Mutating an antibody Fv against an RND transporter

The target was an RND transporter from Pseudomonadota, or possibly a single domain of it.

Target sequence: MFRKTALPTLILTAWLSWAGMAQAAGDGHAHAHEHKPLHGGVVMEVRDMDYELVAQPALLQLYLRDHGKPADLAQASAKLTLLTGADKQEVTLQSAGDKLEARGSFKLAAGTKAVAVVTLAGKPLGTVRFVLK

Starting antibody Fv: VH: DVQLQESGPSLVKPSQTLSLTCSVTGDSDYLITWSWIRKFPGNRLEYMGFVRLTGRTGYNPSLKSRISITRDTSKNQYYLDLNSVTTEDTATYYCANLSSGYWGQGTLVTVSA VL: DIVLTQSPATLSVTPGNSVSLSCRASQSVNNNLHWYQQKSHESPRLLIKYASTLMSGIPSRFSGSGSGTDFTLSINSVETEDFGMYFCQQSYRELDTFGGGTKLEIK

The predicted pose of the binder on its target:
């Protein structure tokens, strides 16, 4: 019986499709790895927004930078799905100043896959896929 | 694709308020900051200000007492009001999302009696 | 406010030759410096973001370099379509600013 139902299968399927596309996100901005982390995380650029995921066993943080500036996150949230081996965790990140954040107990390893679905001011910003180092 | 189009009067009298609309079409929900920029005769660009999806604004200090930038997210429209215009406000006005490099076509506004 | 000073104001070049355009910031903007081209009767076109990242669809003869306060836009083997205005723009502070521009014209 799933407590927080609905999306894990779709996210997993979308992740596999994304992984098979070889940077076919298509806008020439698929070089998100060219941007250096500002907070020690993994950076992905999606449609000209920089997303930096900082993932620690007790803390998940997501930073957004719009045109080099921290995005205004007052009305933002994210649903983050973590896949480490066979373990799947769904976490809601809430606005906390200049980042979205959740505290807890997270199973993380090199190669953990993370999918963030981000909403800002009632609008879907996008889906961002990370692979932890 | 995202497309921006400015609309409004091409002629405004001194002391009046210049009001422009930026209409945005296409998949734009991920674009969170909308700016107004103007180009004067002589090709100088001036950043006027922004509005964010959250409603937060920021204005060029040289315009701060005269400028208002607002939004209607249900219409995907962004508005510039510039009060008490003079002939020095004659310029081509652009709306833009600078992070993605999307610009409108620009609209020439002449301030003349 | 961060002032961006572009030099030269006008640059005359014969097509086929290479040029460099300078942008100097009054204080460090790290790599938050972007380059635009504007041709007559057109909207500005983003060429390079974050000092050196070439935008999709921009010819590889364009390149950018620098960080902090000193930035350069280089055009290798200028083509006739390249003539027009070039602006630098910073996004380091909450309010953006533009440089005064460099006019690239045929010699």

The site centred on a loop of D66, H67, G68 and K69, together with the charged R47, D48, D72 and K123 and the hydrophobic M49, L120 and L125. Target residues are written without a prefix, while H: and L: mark the antibody's heavy and light chains, each numbered sequentially. All structures and changes in binding were computed, not measured.

Under the H:Y30E/L:S56H variant, interaction with the target was predicted to be strongly disfavoured. H:Y30 in CDR-H1 had rested against R47 and L125, whereas L:S56 in CDR-L2 had only grazed target D27. The variant gave no reliable binding pose. Replacing an aromatic ring with a charge beside L125 was a plausible cause, although the two mutations were not separated.

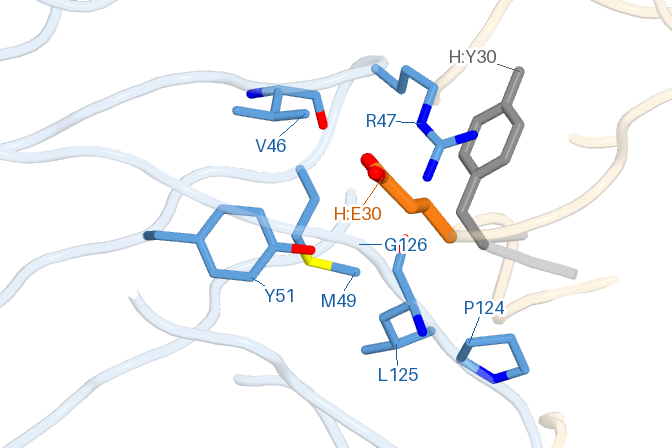
H:Y30E overlaid on the parent pose near R47 and L125, with the old side chain gray, the new one orange and target residues blue. The close-ups each come from a single predicted structure, whose polar contacts are dashed; only those that persist from model to model count as bonds in the text.

L:E94Y was predicted to weaken affinity greatly. This CDR-L3 glutamate had made only marginal contact with K69, yet with tyrosine the complex could not be modelled confidently. A negative charge near the lysine may have mattered more than the contact suggested.

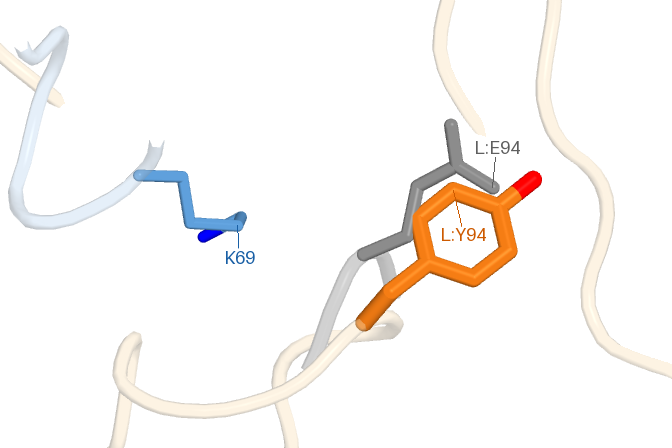
L:E94Y beside target K69.

On the next prediction, H:L53D/L:E94Q would make binding much weaker. H:L53 in CDR-H2 had lightly touched L120, A121 and K123, and no dependable pose remained after mutation. The pair put a carboxylate near hydrophobic groups and again removed the acid near K69, so either change could have been responsible.

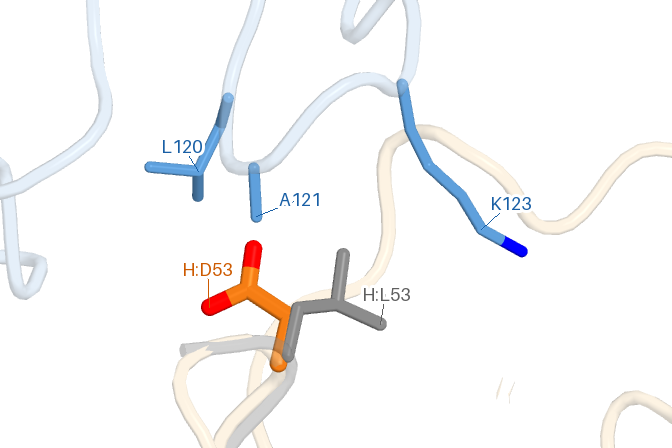
H:L53D overlaid on the parent pose near L120, A121 and K123.

Under L:T53N/L:S91D, the modelled interaction was heavily disfavoured. L:T53 in CDR-L2 had scarcely reached E34, but L:S91 in CDR-L3 had lain against H67 and hydrogen-bonded to its backbone. The variant could not be placed with confidence. The closer contact made the loss of serine the likelier cause, without proving it.

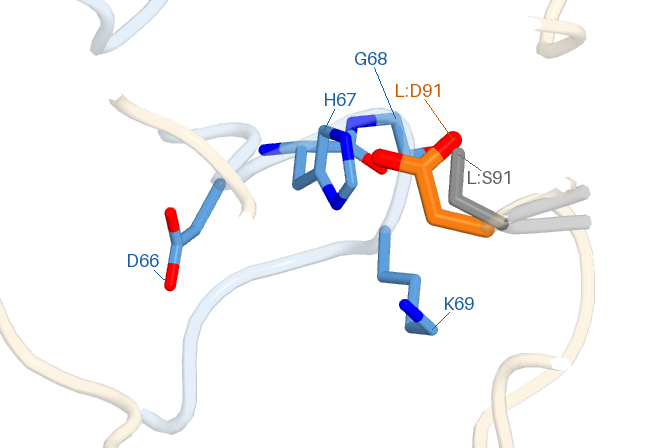
L:S91D overlaid on the parent pose beside D66, H67, G68 and K69.

L:D96E sharply weakened the predicted affinity of the starting sequence. The CDR-L3 aspartate had formed a salt bridge with K69, and glutamate gave no trustworthy pose. Since the charge was conserved, the extra methylene group was presumably hard to accommodate in these surroundings.

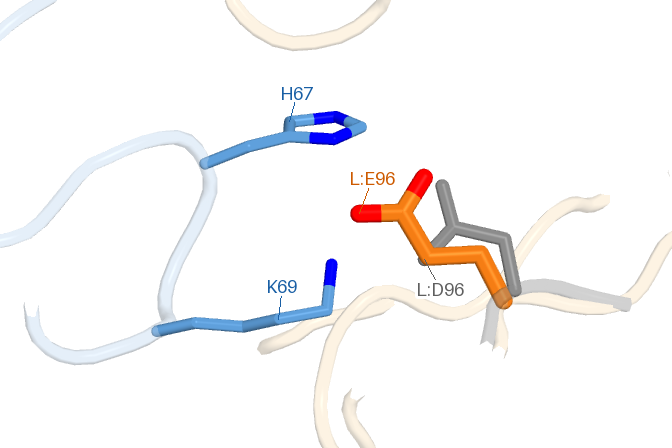
L:D96E overlaid on the parent pose near H67 and K69.

As computed, L:Y50T/L:S91H would make binding far weaker. L:Y50 in CDR-L2 had covered H67 and G68 and hydrogen-bonded to the G68 backbone, while L:S91 had held H67. No convincing pose survived. Shrinking one side chain and enlarging the other probably spoiled the fit around this loop, though their shares were unknown.

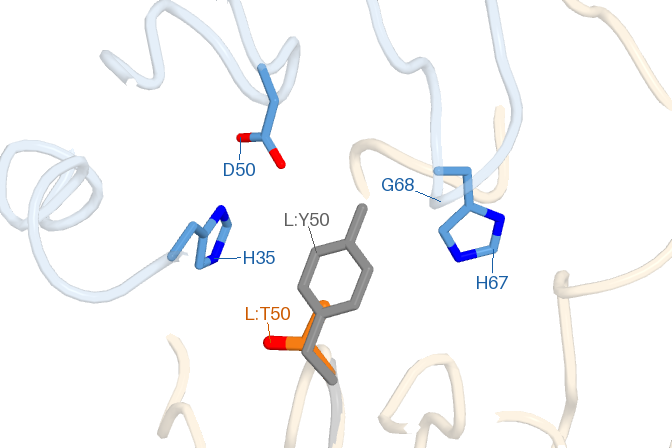
L:Y50T overlaid on the parent pose near target H35, H67 and G68.

Under the L:R93G variant, interaction was predicted to be favoured. This CDR-L3 position only brushed K69 both before and after. Elsewhere, H:R52 came to rest against D72, and H:S100 lost its hydrogen bond to D48. Removing a positive charge near K69, or giving the loop more freedom, may have helped, but the contacts did not settle the reason. The variant became the parent sequence.

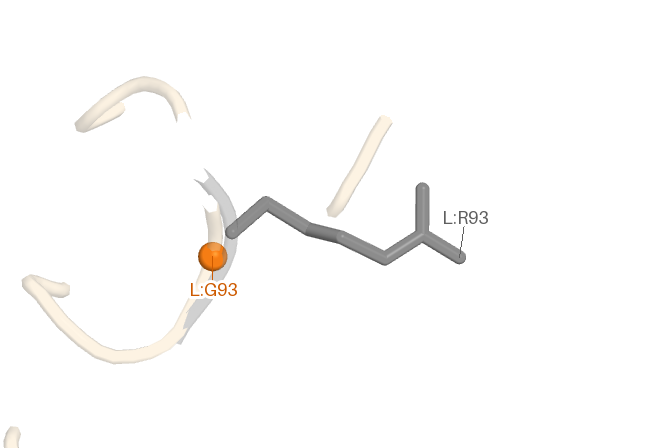
L:R93G, with no target residue close enough to be drawn.

L:S91D, made alone in this parent sequence, was predicted to weaken affinity severely. Serine had contacted H67, hydrogen-bonded to its backbone and bonded to K69 through its own backbone. Aspartate left no reliable pose. This isolated a mutation previously seen only in a pair, and suggested that a larger, charged group could not replace a small hydrogen-bond donor here.

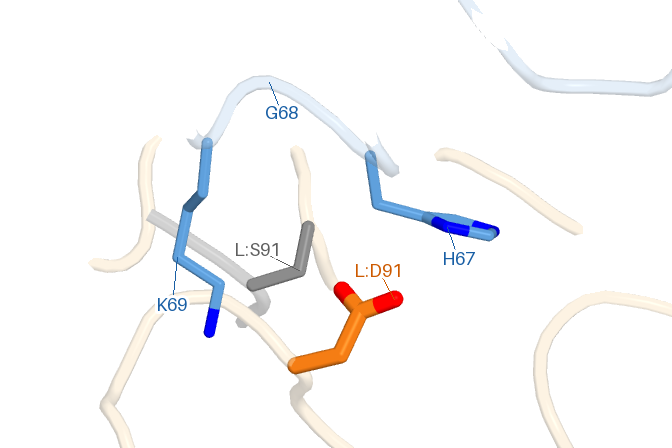
L:S91D beside H67, G68 and K69.

By prediction, H:R52D would make binding much weaker. The CDR-H2 arginine had leaned on D72, and the mutant complex could not be modelled with confidence. Reversing the charge would bring two carboxylates together, making repulsion a reasonable explanation.

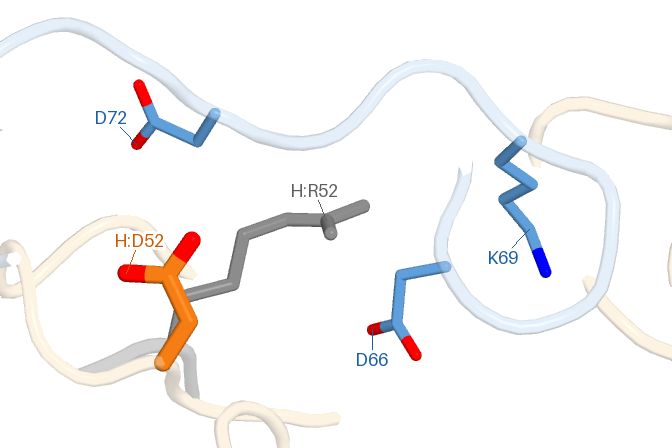
H:R52D overlaid on the parent pose near D66, K69 and D72.

Under L:N31K, the computed interaction was essentially unaffected. The CDR-L1 asparagine had hydrogen-bonded to the backbone of E34, whereas lysine merely skimmed that residue in a shifted pose. The bond appeared dispensable, and the parent sequence was retained.

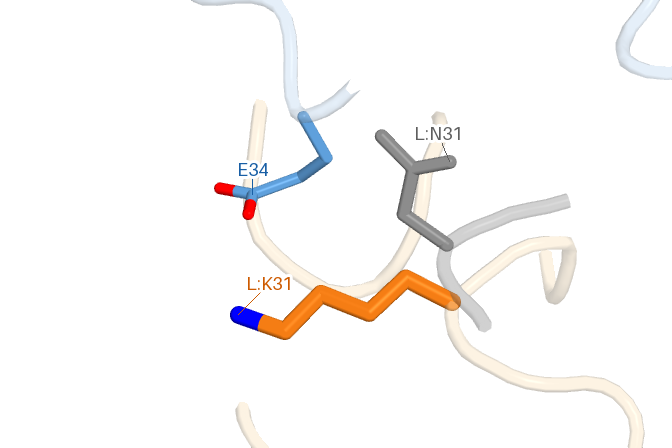
L:N31K beside target E34.

L:N31D/L:N32L improved predicted affinity. In CDR-L1, L:D31 hydrogen-bonded to target H33 in place of the E34 backbone. L:L32 settled against G68, where asparagine had only grazed H67 and G68. The pose shifted, restoring the bond from H:S100 to D48 but losing the L:K49 salt bridge with E45 and the L:Y50 bond to the G68 backbone. Aspartate can accept a hydrogen bond from histidine, and leucine can cover the backbone that a glycine leaves exposed, so either might have contributed. Both were carried forward.

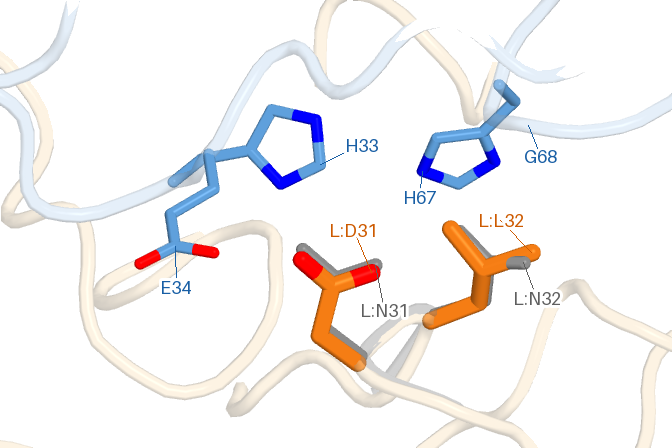
L:N31D/L:N32L near target H33, E34, H67 and G68.

As modelled, H:Y102F/L:S91T would make binding weaker. Neither aromatic residue at H:102 in CDR-H3 made a lasting contact with the target. L:T91 kept both interactions with H67 but lost the backbone hydrogen bond to K69. Threonine's extra methyl group may have disturbed a snug fit, although an indirect effect of H:Y102F could not be excluded. Neither mutation was kept.

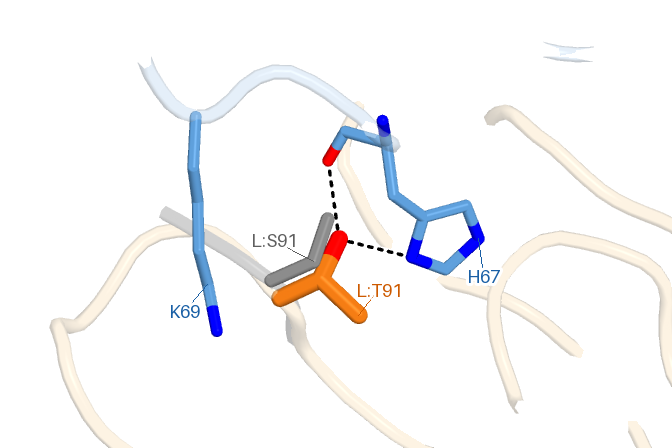
L:S91T beside H67 and K69.

Under the H:I32R variant, interaction was predicted to be strongly disfavoured. The CDR-H1 isoleucine had nestled against M49, D66 and L120. Arginine kept those neighbours, reached L125, hydrogen-bonded to the D48 backbone and formed a salt bridge with D66. However, H:T33 and H:S99 lost their hydrogen bonds to D66, and H:S100 lost its bond to D48. The new salt bridge apparently did not repay the cost of displacing this network and placing a charge among hydrophobic residues.

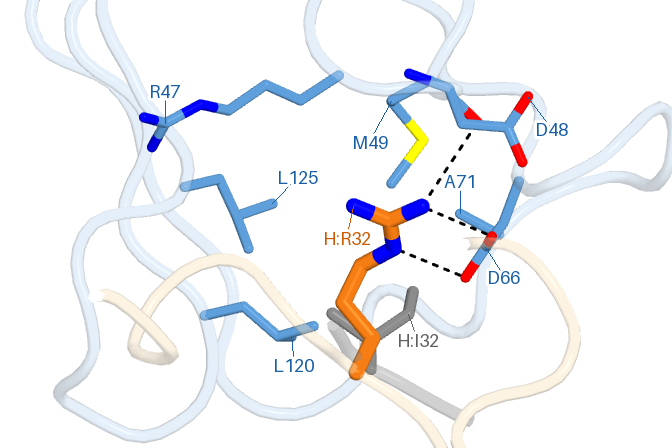
H:I32R among D48, M49, D66, L120 and L125.

H:R56Q left predicted affinity about as it was. In CDR-H2, arginine had been at the edge of contact with D72, and glutamine sat more closely against it. Better packing may have offset the lost charge attraction, or the position may simply have mattered little. The mutation was not adopted.

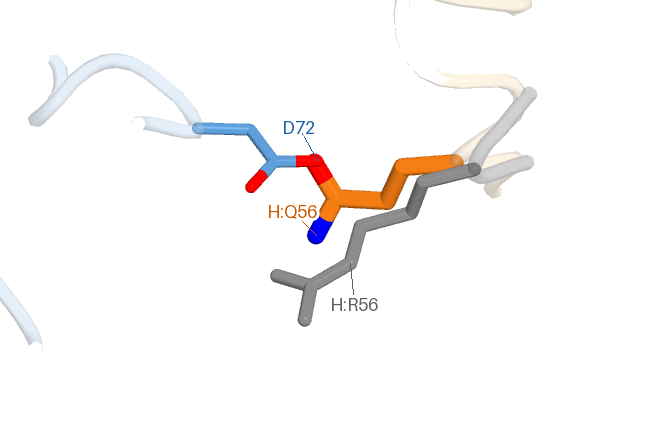
H:R56Q beside target D72.

On this prediction, L:D96E would make binding stronger in the parent sequence that now carried L:N31D/L:N32L/L:R93G. Glutamate preserved the salt bridge with K69 and also lay against H67 and hydrogen-bonded to it. The pose shifted, and H:S99 gained a hydrogen bond to the D48 backbone. The same mutation had been highly unfavourable in the starting sequence, so the intervening light-chain changes had probably made room for its longer reach. It was kept.

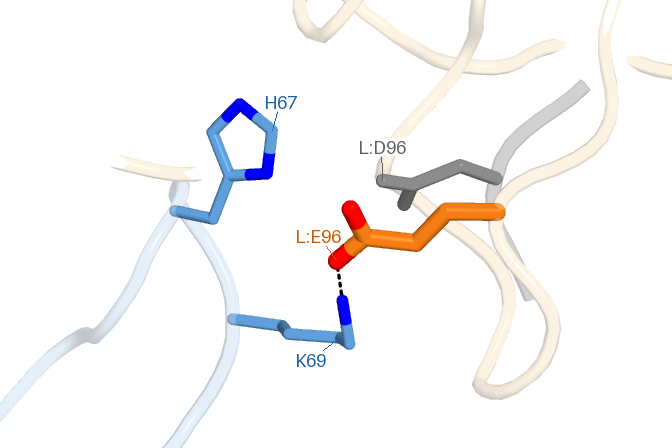
L:D96E beside H67 and K69.

The best design overall was therefore L:N31D/L:N32L/L:R93G/L:D96E. It was predicted to bind far better than the starting Fv, and its interface was modelled with confidence.

Final sequence: VH: DVQLQESGPSLVKPSQTLSLTCSVTGDSDYLITWSWIRKFPGNRLEYMGFVRLTGRTGYNPSLKSRISITRDTSKNQYYLDLNSVTTEDTATYYCANLSSGYWGQGTLVTVSA VL: DIVLTQSPATLSVTPGNSVSLSCRASQSVNDLLHWYQQKSHESPRLLIKYASTLMSGIPSRFSGSGSGTDFTLSINSVETEDFGMYFCQQSYGELETFGGGTKLEIK

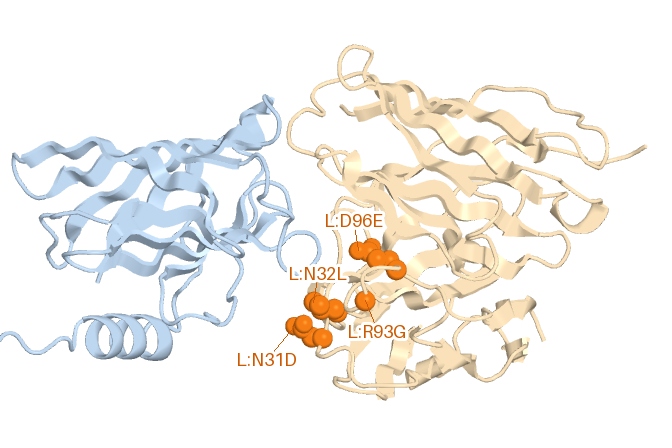
The final complex, with the target pale blue, the antibody pale orange and the side chains that differ from the start shown as orange spheres.

Taken together, the predictions favoured a binder that closely surrounded the target loop from D66 to K69. Small hydroxyl side chains at H:T33 and H:S99 bonded to D66, while L:H34, L:Y50 and the small L:S91 held H67, and L:L32 covered G68. Near K69, the preference was for glycine at L:93 and acids at L:94 and L:96, with the longer L:E96 favoured only alongside the other light-chain mutations. The aromatic H:Y30 and aliphatic H:I32 covered the hydrophobic patch. Around this centre, opposite charges paired H:D27 with R47, H:D29 with K123, H:R52 with D72 and L:K49 with D48, and hydroxyl-bearing H:T54 and H:S100 bonded to D72 and D48 respectively.

The predictions argued against an acid at L:91 or H:52, arginine at H:32 and loss of the acid at L:94. Less directly, they also discouraged enlarging L:S91 or removing the rings of H:Y30 and L:Y50. Added contacts were favoured when they left the hydrogen bonds around D66 and H67 in place.